# Fitting a minibinder to an ATP synthase delta/epsilon domain

The binder covers a sheet of strands whose hydrophobic side chains are bordered by charged residues and loops. This surface belongs to an ATP synthase F1 complex delta/epsilon subunit N-terminal domain-containing protein from Eubacteriales.

Target sequence: MLDRLTLTILTADKRFYQGDVKRINITNKEGILEILPNHIPLITTVIPSVTRFVDIEGKEHRLFTSAGIIRVKKGQVDLLCEDSKWVDNQ

Starting minibinder, 87 residues: MKKKKFDIDEIEELFKEDDEEGILAAGEPHPYSDEELDEAFQKLLPRLFRYFKKVGNKRGAKAVIAFAKMLGYKDVVEKLRKEFEEQ

Predicted starting complex, target first:
Amino acid sequence: MLDRLTLTILTADKRFYQGDVKRINITNKEGILEILPNHIPLITTVIPSVTRFVDIEGKEHRLFTSAGIIRVKKGQVDLLCEDSKWVDNQ
Amino acid sequence: MKKKKFDIDEIEELFKEDDEEGILAAGEPHPYSDEELDEAFQKLLPRLFRYFKKVGNKRGAKAVIAFAKMLGYKDVVEKLRKEFEEQ
């Protein structure tokens, strides 16, 4: 719990990602937020942006996420957006 | 060129429909319990679902139901599935 987040990303069509991560950076209208495992509860919107997370092995993943909403609670991050795709392959 | 996508401005207006939960506005975390967050989100998801139904975005409406199911909000899932089928 204190050393990882369970990240779930759902798009309008499918479950895009689910796994444990060390941290995730999301973007809302006010800027970039870094979510660590001990982050306080938060509900916010996200804007179309490149989203980054680091998995438990230390590898960085980058994906485009469209507009959506995110729920942050202790040890969990859950994102709903309309569309998403990985950036590292392109 | 209809707006059937997730529209951030309209979604944020849904956050404002409940004064007790106006603190769900974007960008500023507040010190709530996990239970208070779950209560707020269970109110938000039906509003978002009905917004998508209103604008004719069936993909978005189904996505909200799937999200509620993934989050474990079983009562919300059951209610919204019935509303989806009544249309």

The binder's first helix lies along target Lys29 and Thr45, its second covers Ile43, Arg71 and Lys73, and its third reaches Leu10, Ala12 and Leu80. All structures and binding outcomes here come from computation, not measurement. Each mutant is compared with the parent sequence, meaning the best design so far.

## Ile8→Leu and Leu71→Phe

What happens when Ile8→Leu in helix 1 accompanies Leu71→Phe in helix 3?

Result: Predicted binding is reduced, and the parent stays. Leu8 keeps isoleucine's contacts with target Thr45, Ile47 and Ala67 but loses Lys29. Phe71 meets target Arg71 and Asp78, as leucine does. Binder Arg59 also loses its salt bridge to target Glu82. Either mutation could be responsible.

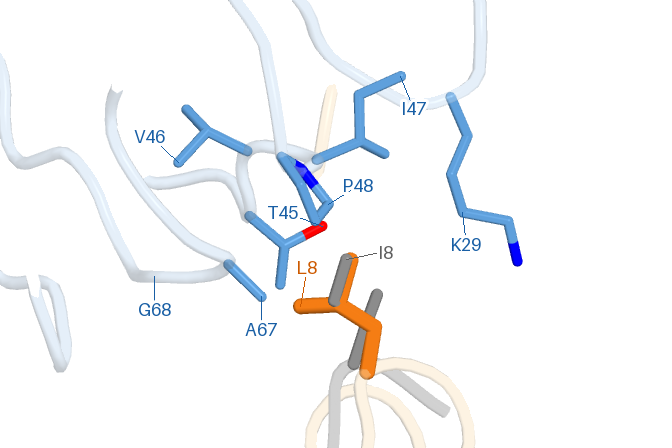
Ile8→Leu, with the old side chain gray, the new one orange, and target residues including Lys29, Thr45, Ile47 and Ala67 blue. These views use one predicted model apiece and draw its polar contacts as dashes; the text goes by what most predictions agree on, which may be fewer bonds.

## Leu71→Phe

How does Leu71→Phe fare alone?

Result: This mutant is predicted to bind more weakly and is dropped. Both side chains touch target Arg71 and Asp78, so the contacts do not explain the loss. A rigid ring may fit this charged edge less comfortably than leucine.

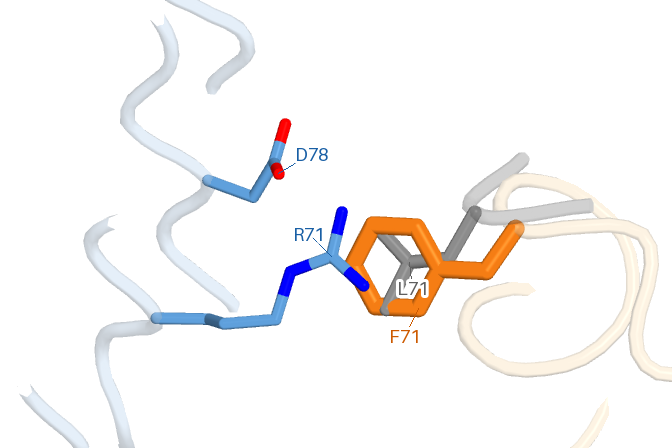
Leu71→Phe beside target Arg71 and Asp78.

## His30→Asp and Leu37→Phe

What follows from His30→Asp, in a loop, together with Leu37→Phe in helix 2?

Result: Predicted affinity falls, and neither is kept. His30 grazes target Ile40 and Pro41, whereas Asp30 has no lasting contact. Phe37 retains leucine's target neighbours, including Ile43, Arg71 and Lys73. Farther away, target Glu82 loses its bonds to binder Arg59 and the Phe6 backbone. The cost cannot be assigned to one mutation.

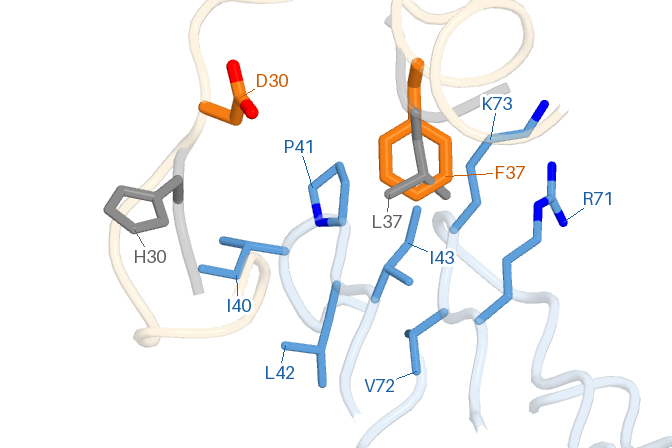
His30→Asp and Leu37→Phe with target Ile40, Pro41, Ile43 and Lys73.

## Leu48→Lys and Ala63→His

How does the binder respond to Leu48→Lys in helix 2 plus Ala63→His in helix 3?

Result: Predicted binding is greatly reduced, so the parent stands. Leu48 lightly touches target Ile69, and Ala63 rests against target Ala12; neither replacement holds a steady contact. Binder Glu12 also loses its hydrogen bond to target Thr45. Polar groups in these nonpolar positions may disturb how the helices sit.

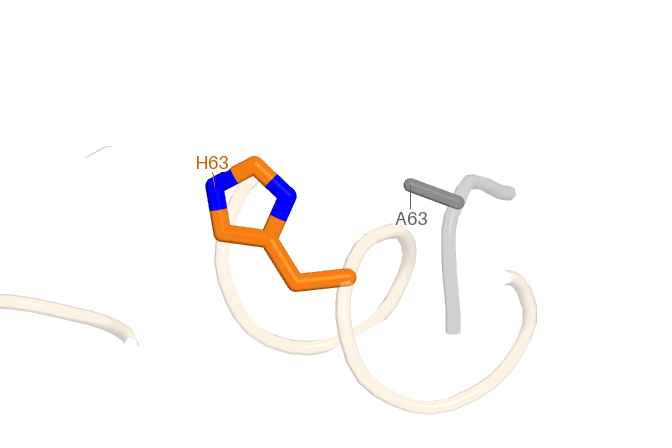
Ala63→His, with the old binder laid onto the new pose and no target residue close enough to draw.

## Ala63→Phe

What does the hydrophobic replacement Ala63→Phe do?

Result: Predicted affinity falls sharply, and alanine stays. The ring reaches beyond target Ala12 to Leu10, Thr11 and Leu80, but binder Phe67 loses target Ile69 and Leu79. Together with the histidine mutant, this suggests that position 63 has room only for something small, and that bulk there unsettles neighbouring contacts.

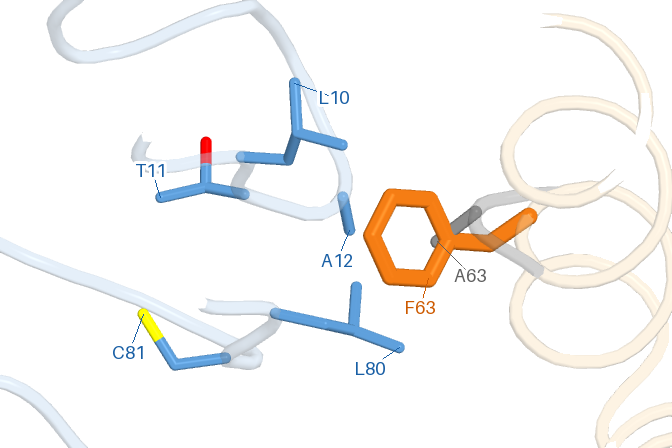
Ala63→Phe among target Leu10, Thr11, Ala12 and Leu80.

## Glu12→Gln

What is the effect of removing a charge from helix 1 with Glu12→Gln?

Result: Predicted binding is essentially unchanged, and the parent is retained. Glutamate makes a salt bridge to target Lys29 and a hydrogen bond to Thr45. Glutamine still touches both and hydrogen-bonds to Lys29, which may compensate.

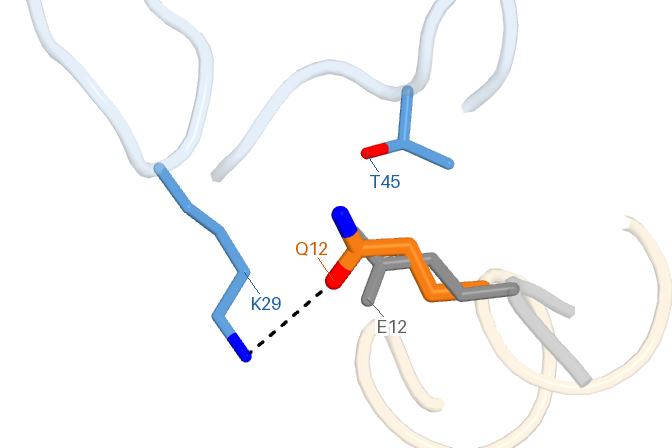
Glu12→Gln beside target Lys29 and Thr45.

## Gly27→Phe

What comes of adding a ring to a loop with Gly27→Phe?

Result: Predicted affinity holds about level, so glycine stays. Gly27 only skims target Asn28, Glu30 and Thr44. Phe27 settles against target Ile43, while binder Phe15 loses Ile43 and Thr44. One ring appears to replace another without net benefit.

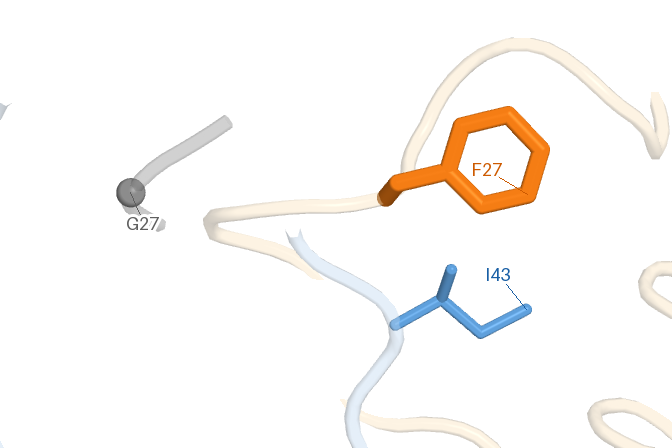
Gly27→Phe near target Ile43, with the old binder laid onto the new pose.

## Phe41→Met

How does exchanging a ring for a flexible chain, Phe41→Met in helix 2, affect the design?

Result: The mutant is predicted to bind more tightly and becomes the parent sequence. Met41 keeps the ring's contacts with target Ile43 and Arg71 but gives up Ile69. Binder Phe15 now reaches that isoleucine, and binder Met70 reaches target Asp78. The slimmer side chain may let the surrounding helices settle better.

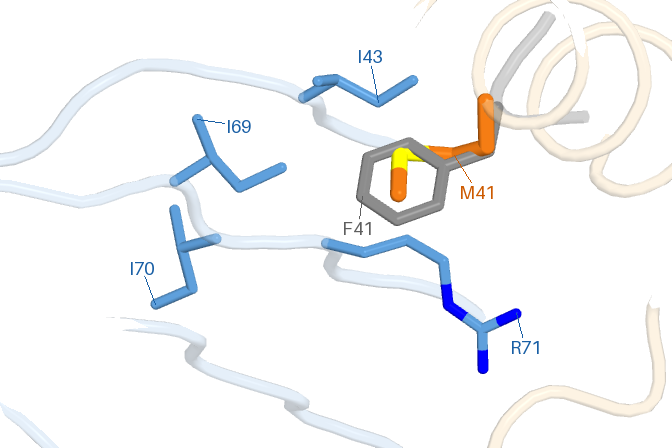
Phe41→Met with target Ile43, Ile69 and Arg71.

## Leu37→Phe

With Met41 in place, what does Leu37→Phe do alone?

Result: Predicted binding is about the same, and the mutation is not adopted. The ring trades target Leu42 for Val72. Binder His30 gains a backbone hydrogen bond with target Pro41, and binder Asp34 pairs with target Lys73. However, binder Asp38 loses its salt bridges to target Arg71 and Lys73, so gains and losses plausibly cancel.

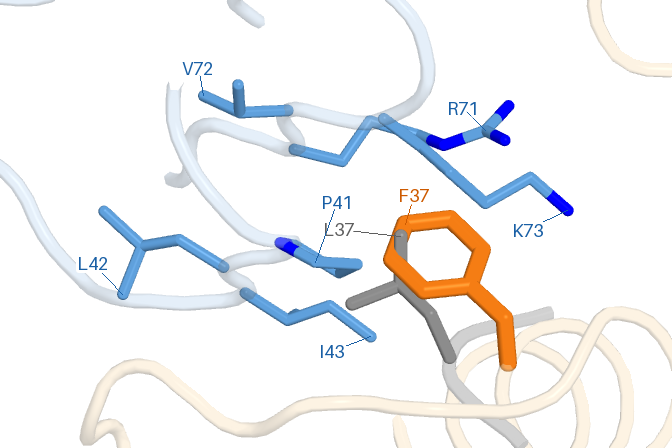
Leu37→Phe among target Pro41, Leu42, Ile43, Val72 and Lys73.

## Phe6→Asn

What happens when Phe6→Asn puts a small polar residue in the N-terminal loop?

Result: Predicted affinity is little changed, and the parent stays. Phe6 lies against target Ala67, Cys81 and Glu82, while Asn6 makes no persistent contact. Binder Met70 gains target Arg15, but the contacts do not clearly explain why losing the ring is tolerated.

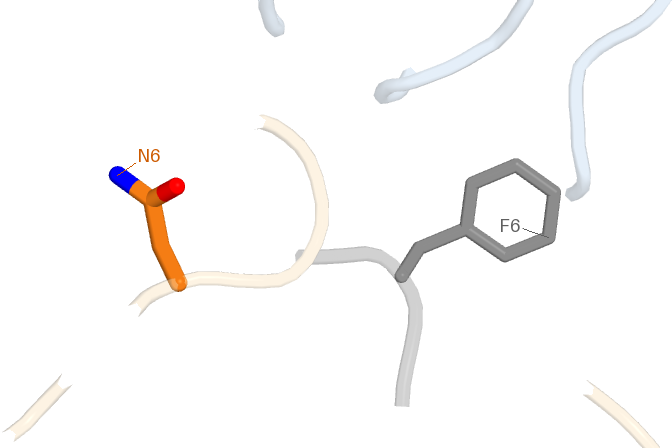
Phe6→Asn, with the old binder laid onto the new pose and no target residue near enough to show.

## Lys5→His and Phe6→Trp

How do Lys5→His and Phe6→Trp fare together in that loop?

Result: Predicted binding is improved, and both enter the parent sequence. Lys5 only brushes target Glu82, whereas His5 hydrogen-bonds to it. Trp6 adds target Gly68 and Leu80 to phenylalanine's contacts, along with a backbone hydrogen bond to Glu82. The broader ring and new bonds may anchor the loop, though neither mutation is tested alone.

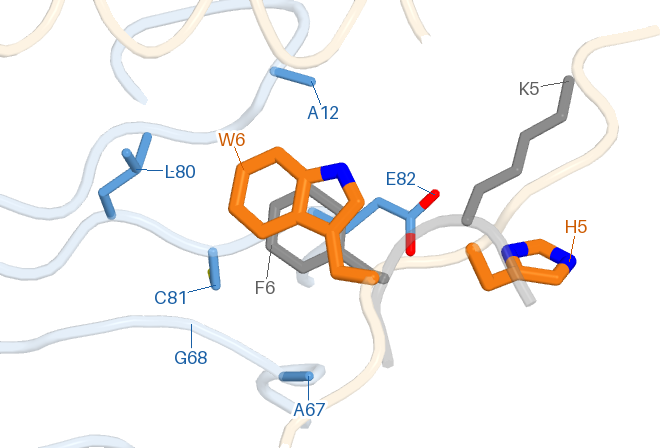
Lys5→His and Phe6→Trp with target Ala67, Gly68, Leu80 and Glu82.

## Met70→Arg and Leu71→Arg

What follows when Met70→Arg and Leu71→Arg add positive charge to helix 3?

Result: The mutant is predicted to bind more weakly and is discarded. Binder Arg70 leaves target Thr8 and Asp78 for Leu10 and a hydrogen bond to Gln18, but sits near target Arg15. Binder Arg71 forms a salt bridge with target Asp78, yet lies close to the target's own Arg71. Repulsion between like charges probably outweighs the new bonds.

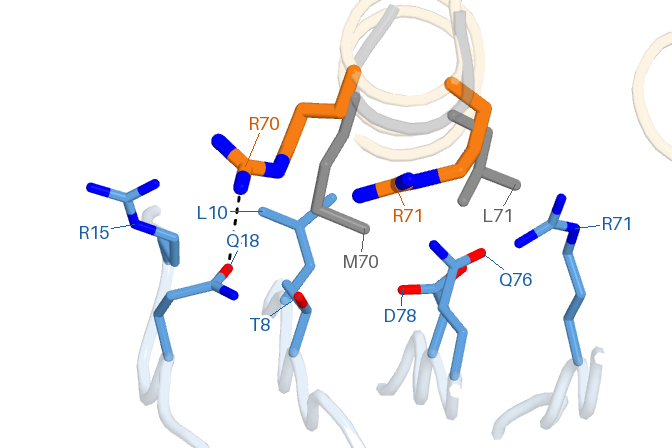
Met70→Arg and Leu71→Arg with target Arg15, Gln18, Arg71 and Asp78.

## Lys4→Asn and Leu45→Met

What is the effect of Lys4→Asn, near the N-terminus, with Leu45→Met in helix 2?

Result: Predicted binding is effectively unchanged, and neither is carried forward. Before and after, position 4 only grazes target Glu82 and position 45 only grazes target Ile69. Both seem peripheral to the interface.

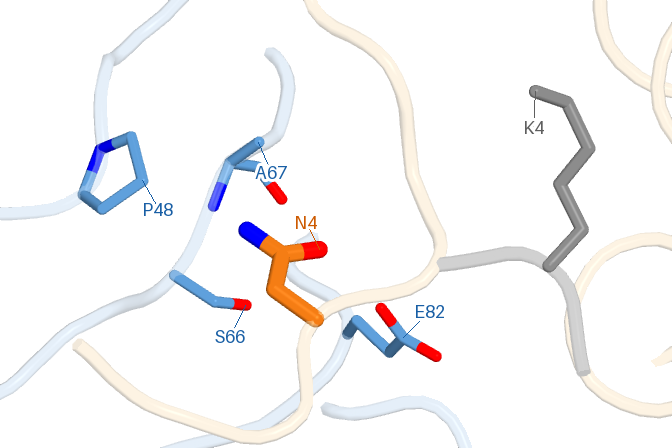
Lys4→Asn with target Pro48, Ser66, Ala67 and Glu82, the old binder laid onto the new pose.

## Phe15→Thr

How does the design respond to the smaller side chain of Phe15→Thr in helix 1?

Result: Predicted affinity stays about level, and phenylalanine remains. The ring covers target Ile43, Thr44 and Thr45, while threonine scarcely reaches Thr45. Binder Glu12 also loses its hydrogen bond to that residue. The contacts do not explain why these losses are tolerated.

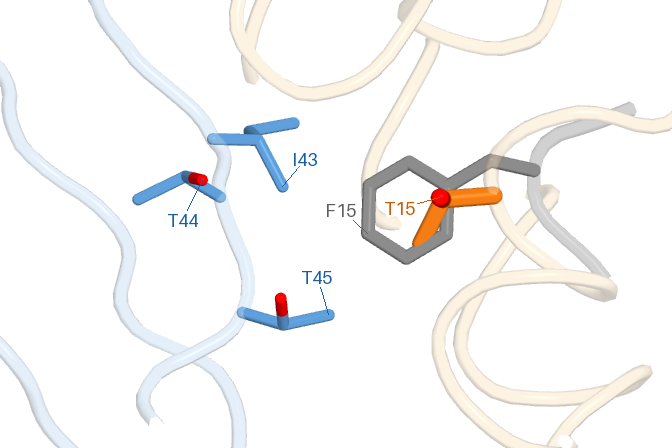
Phe15→Thr beside target Ile43, Thr44 and Thr45.

## Ile8→Val and Leu37→Phe

What happens when Ile8→Val in helix 1 joins Leu37→Phe in helix 2?

Result: Predicted affinity rises, and this mutant becomes the parent sequence. Val8 keeps target Ala67 and exchanges Thr45 for Lys29 and Ile47. Phe37 again trades target Leu42 for Val72, and the backbone bond between binder His30 and target Pro41 reappears. Binder Asp38 loses its salt bridges, while binder Asp34 pairs with target Lys73 and Lys74. Since Phe37 alone is neutral in an earlier parent, the gain may depend on valine or on the combination.

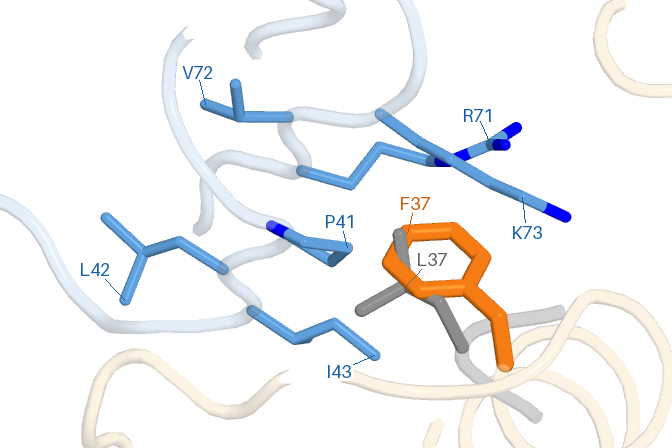
Leu37→Phe with target Pro41, Ile43, Arg71, Val72 and Lys73.

## Val76→Ala

What does trimming a side chain in helix 4 with Val76→Ala do?

Result: Predicted binding is much the same, and valine stays. Neither residue holds a contact with the target, which probably explains the indifference.

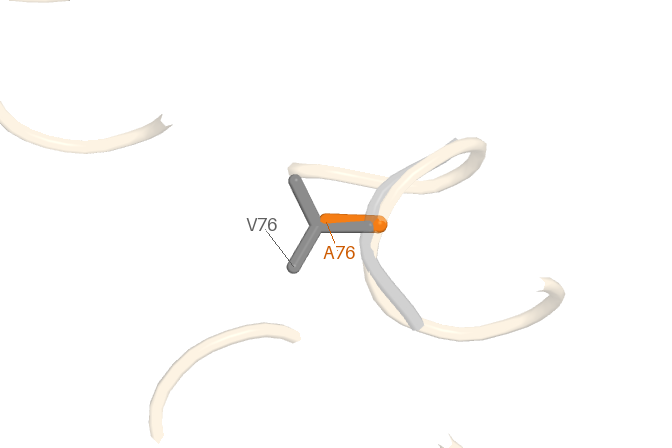
Val76→Ala, with no target residue close enough to draw.

## Glu12→Asp and Phe15→Thr

How do Glu12→Asp and Phe15→Thr fare together in helix 1?

Result: Predicted affinity falls, and the parent is kept. Asp12 preserves the salt bridge to target Lys29 and adds a hydrogen bond to Thr45, but Thr15 gives up most of the ring's contact. Binder Val8 loses target Ala67, and binder Gly27 loses its backbone bond to target Thr44, although binder Asp38 regains its salt bridges. Thr15 alone is tolerated in an earlier parent, so the cost may come from aspartate or from shortening both side chains in this setting.

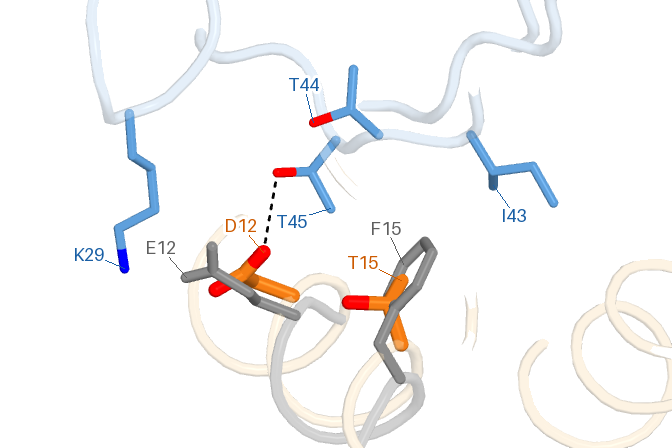
Glu12→Asp and Phe15→Thr with target Lys29, Ile43, Thr44 and Thr45.

## Lys5→His, Phe6→Trp, Ile8→Val, Leu37→Phe and Phe41→Met

The best design overall carries these five mutations and is predicted to bind far more tightly than the starting design.

Final sequence: MKKKHWDVDEIEELFKEDDEEGILAAGEPHPYSDEEFDEAMQKLLPRLFRYFKKVGNKRGAKAVIAFAKMLGYKDVVEKLRKEFEEQ

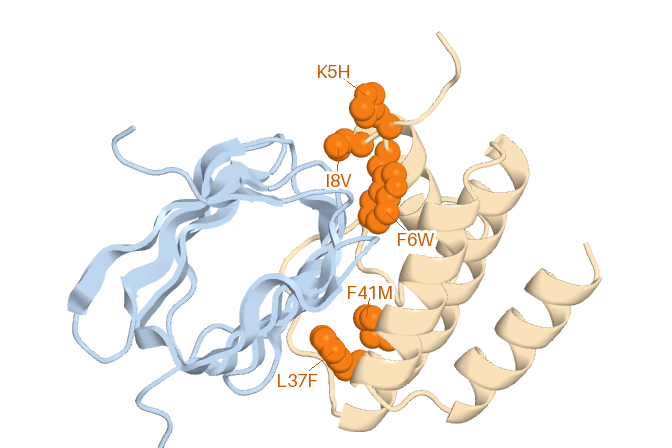
The final complex, with the target pale blue, the binder pale orange and side chains that differ from the start as orange spheres.

The predictions favor hydrophobic side chains sized to the target's sheet. Binder Met41 and Phe37 cover target Ile43 and Arg71, binder Phe67 spans target Leu10, Ile69 and Leu80, and the small binder Ala63 faces target Ala12. Near target Ala67 and Glu82, they favor binder His5 with the broad ring of Trp6, and a compact Val8 when paired with Phe37.

Around this core, the favored design matches charges: binder Asp9 and Glu12 meet target Lys29, binder Asp34 meets target Lys73 and Lys74, and binder Arg59 meets target Asp13. Neutral glutamine also serves at binder position 12.

In the binder, the predictions disfavor bulk at position 63, phenylalanine at 71, and arginines at both 70 and 71 beside the target's own arginines. Asp30 with Phe37, and Asp12 with Thr15, are also combinations to avoid.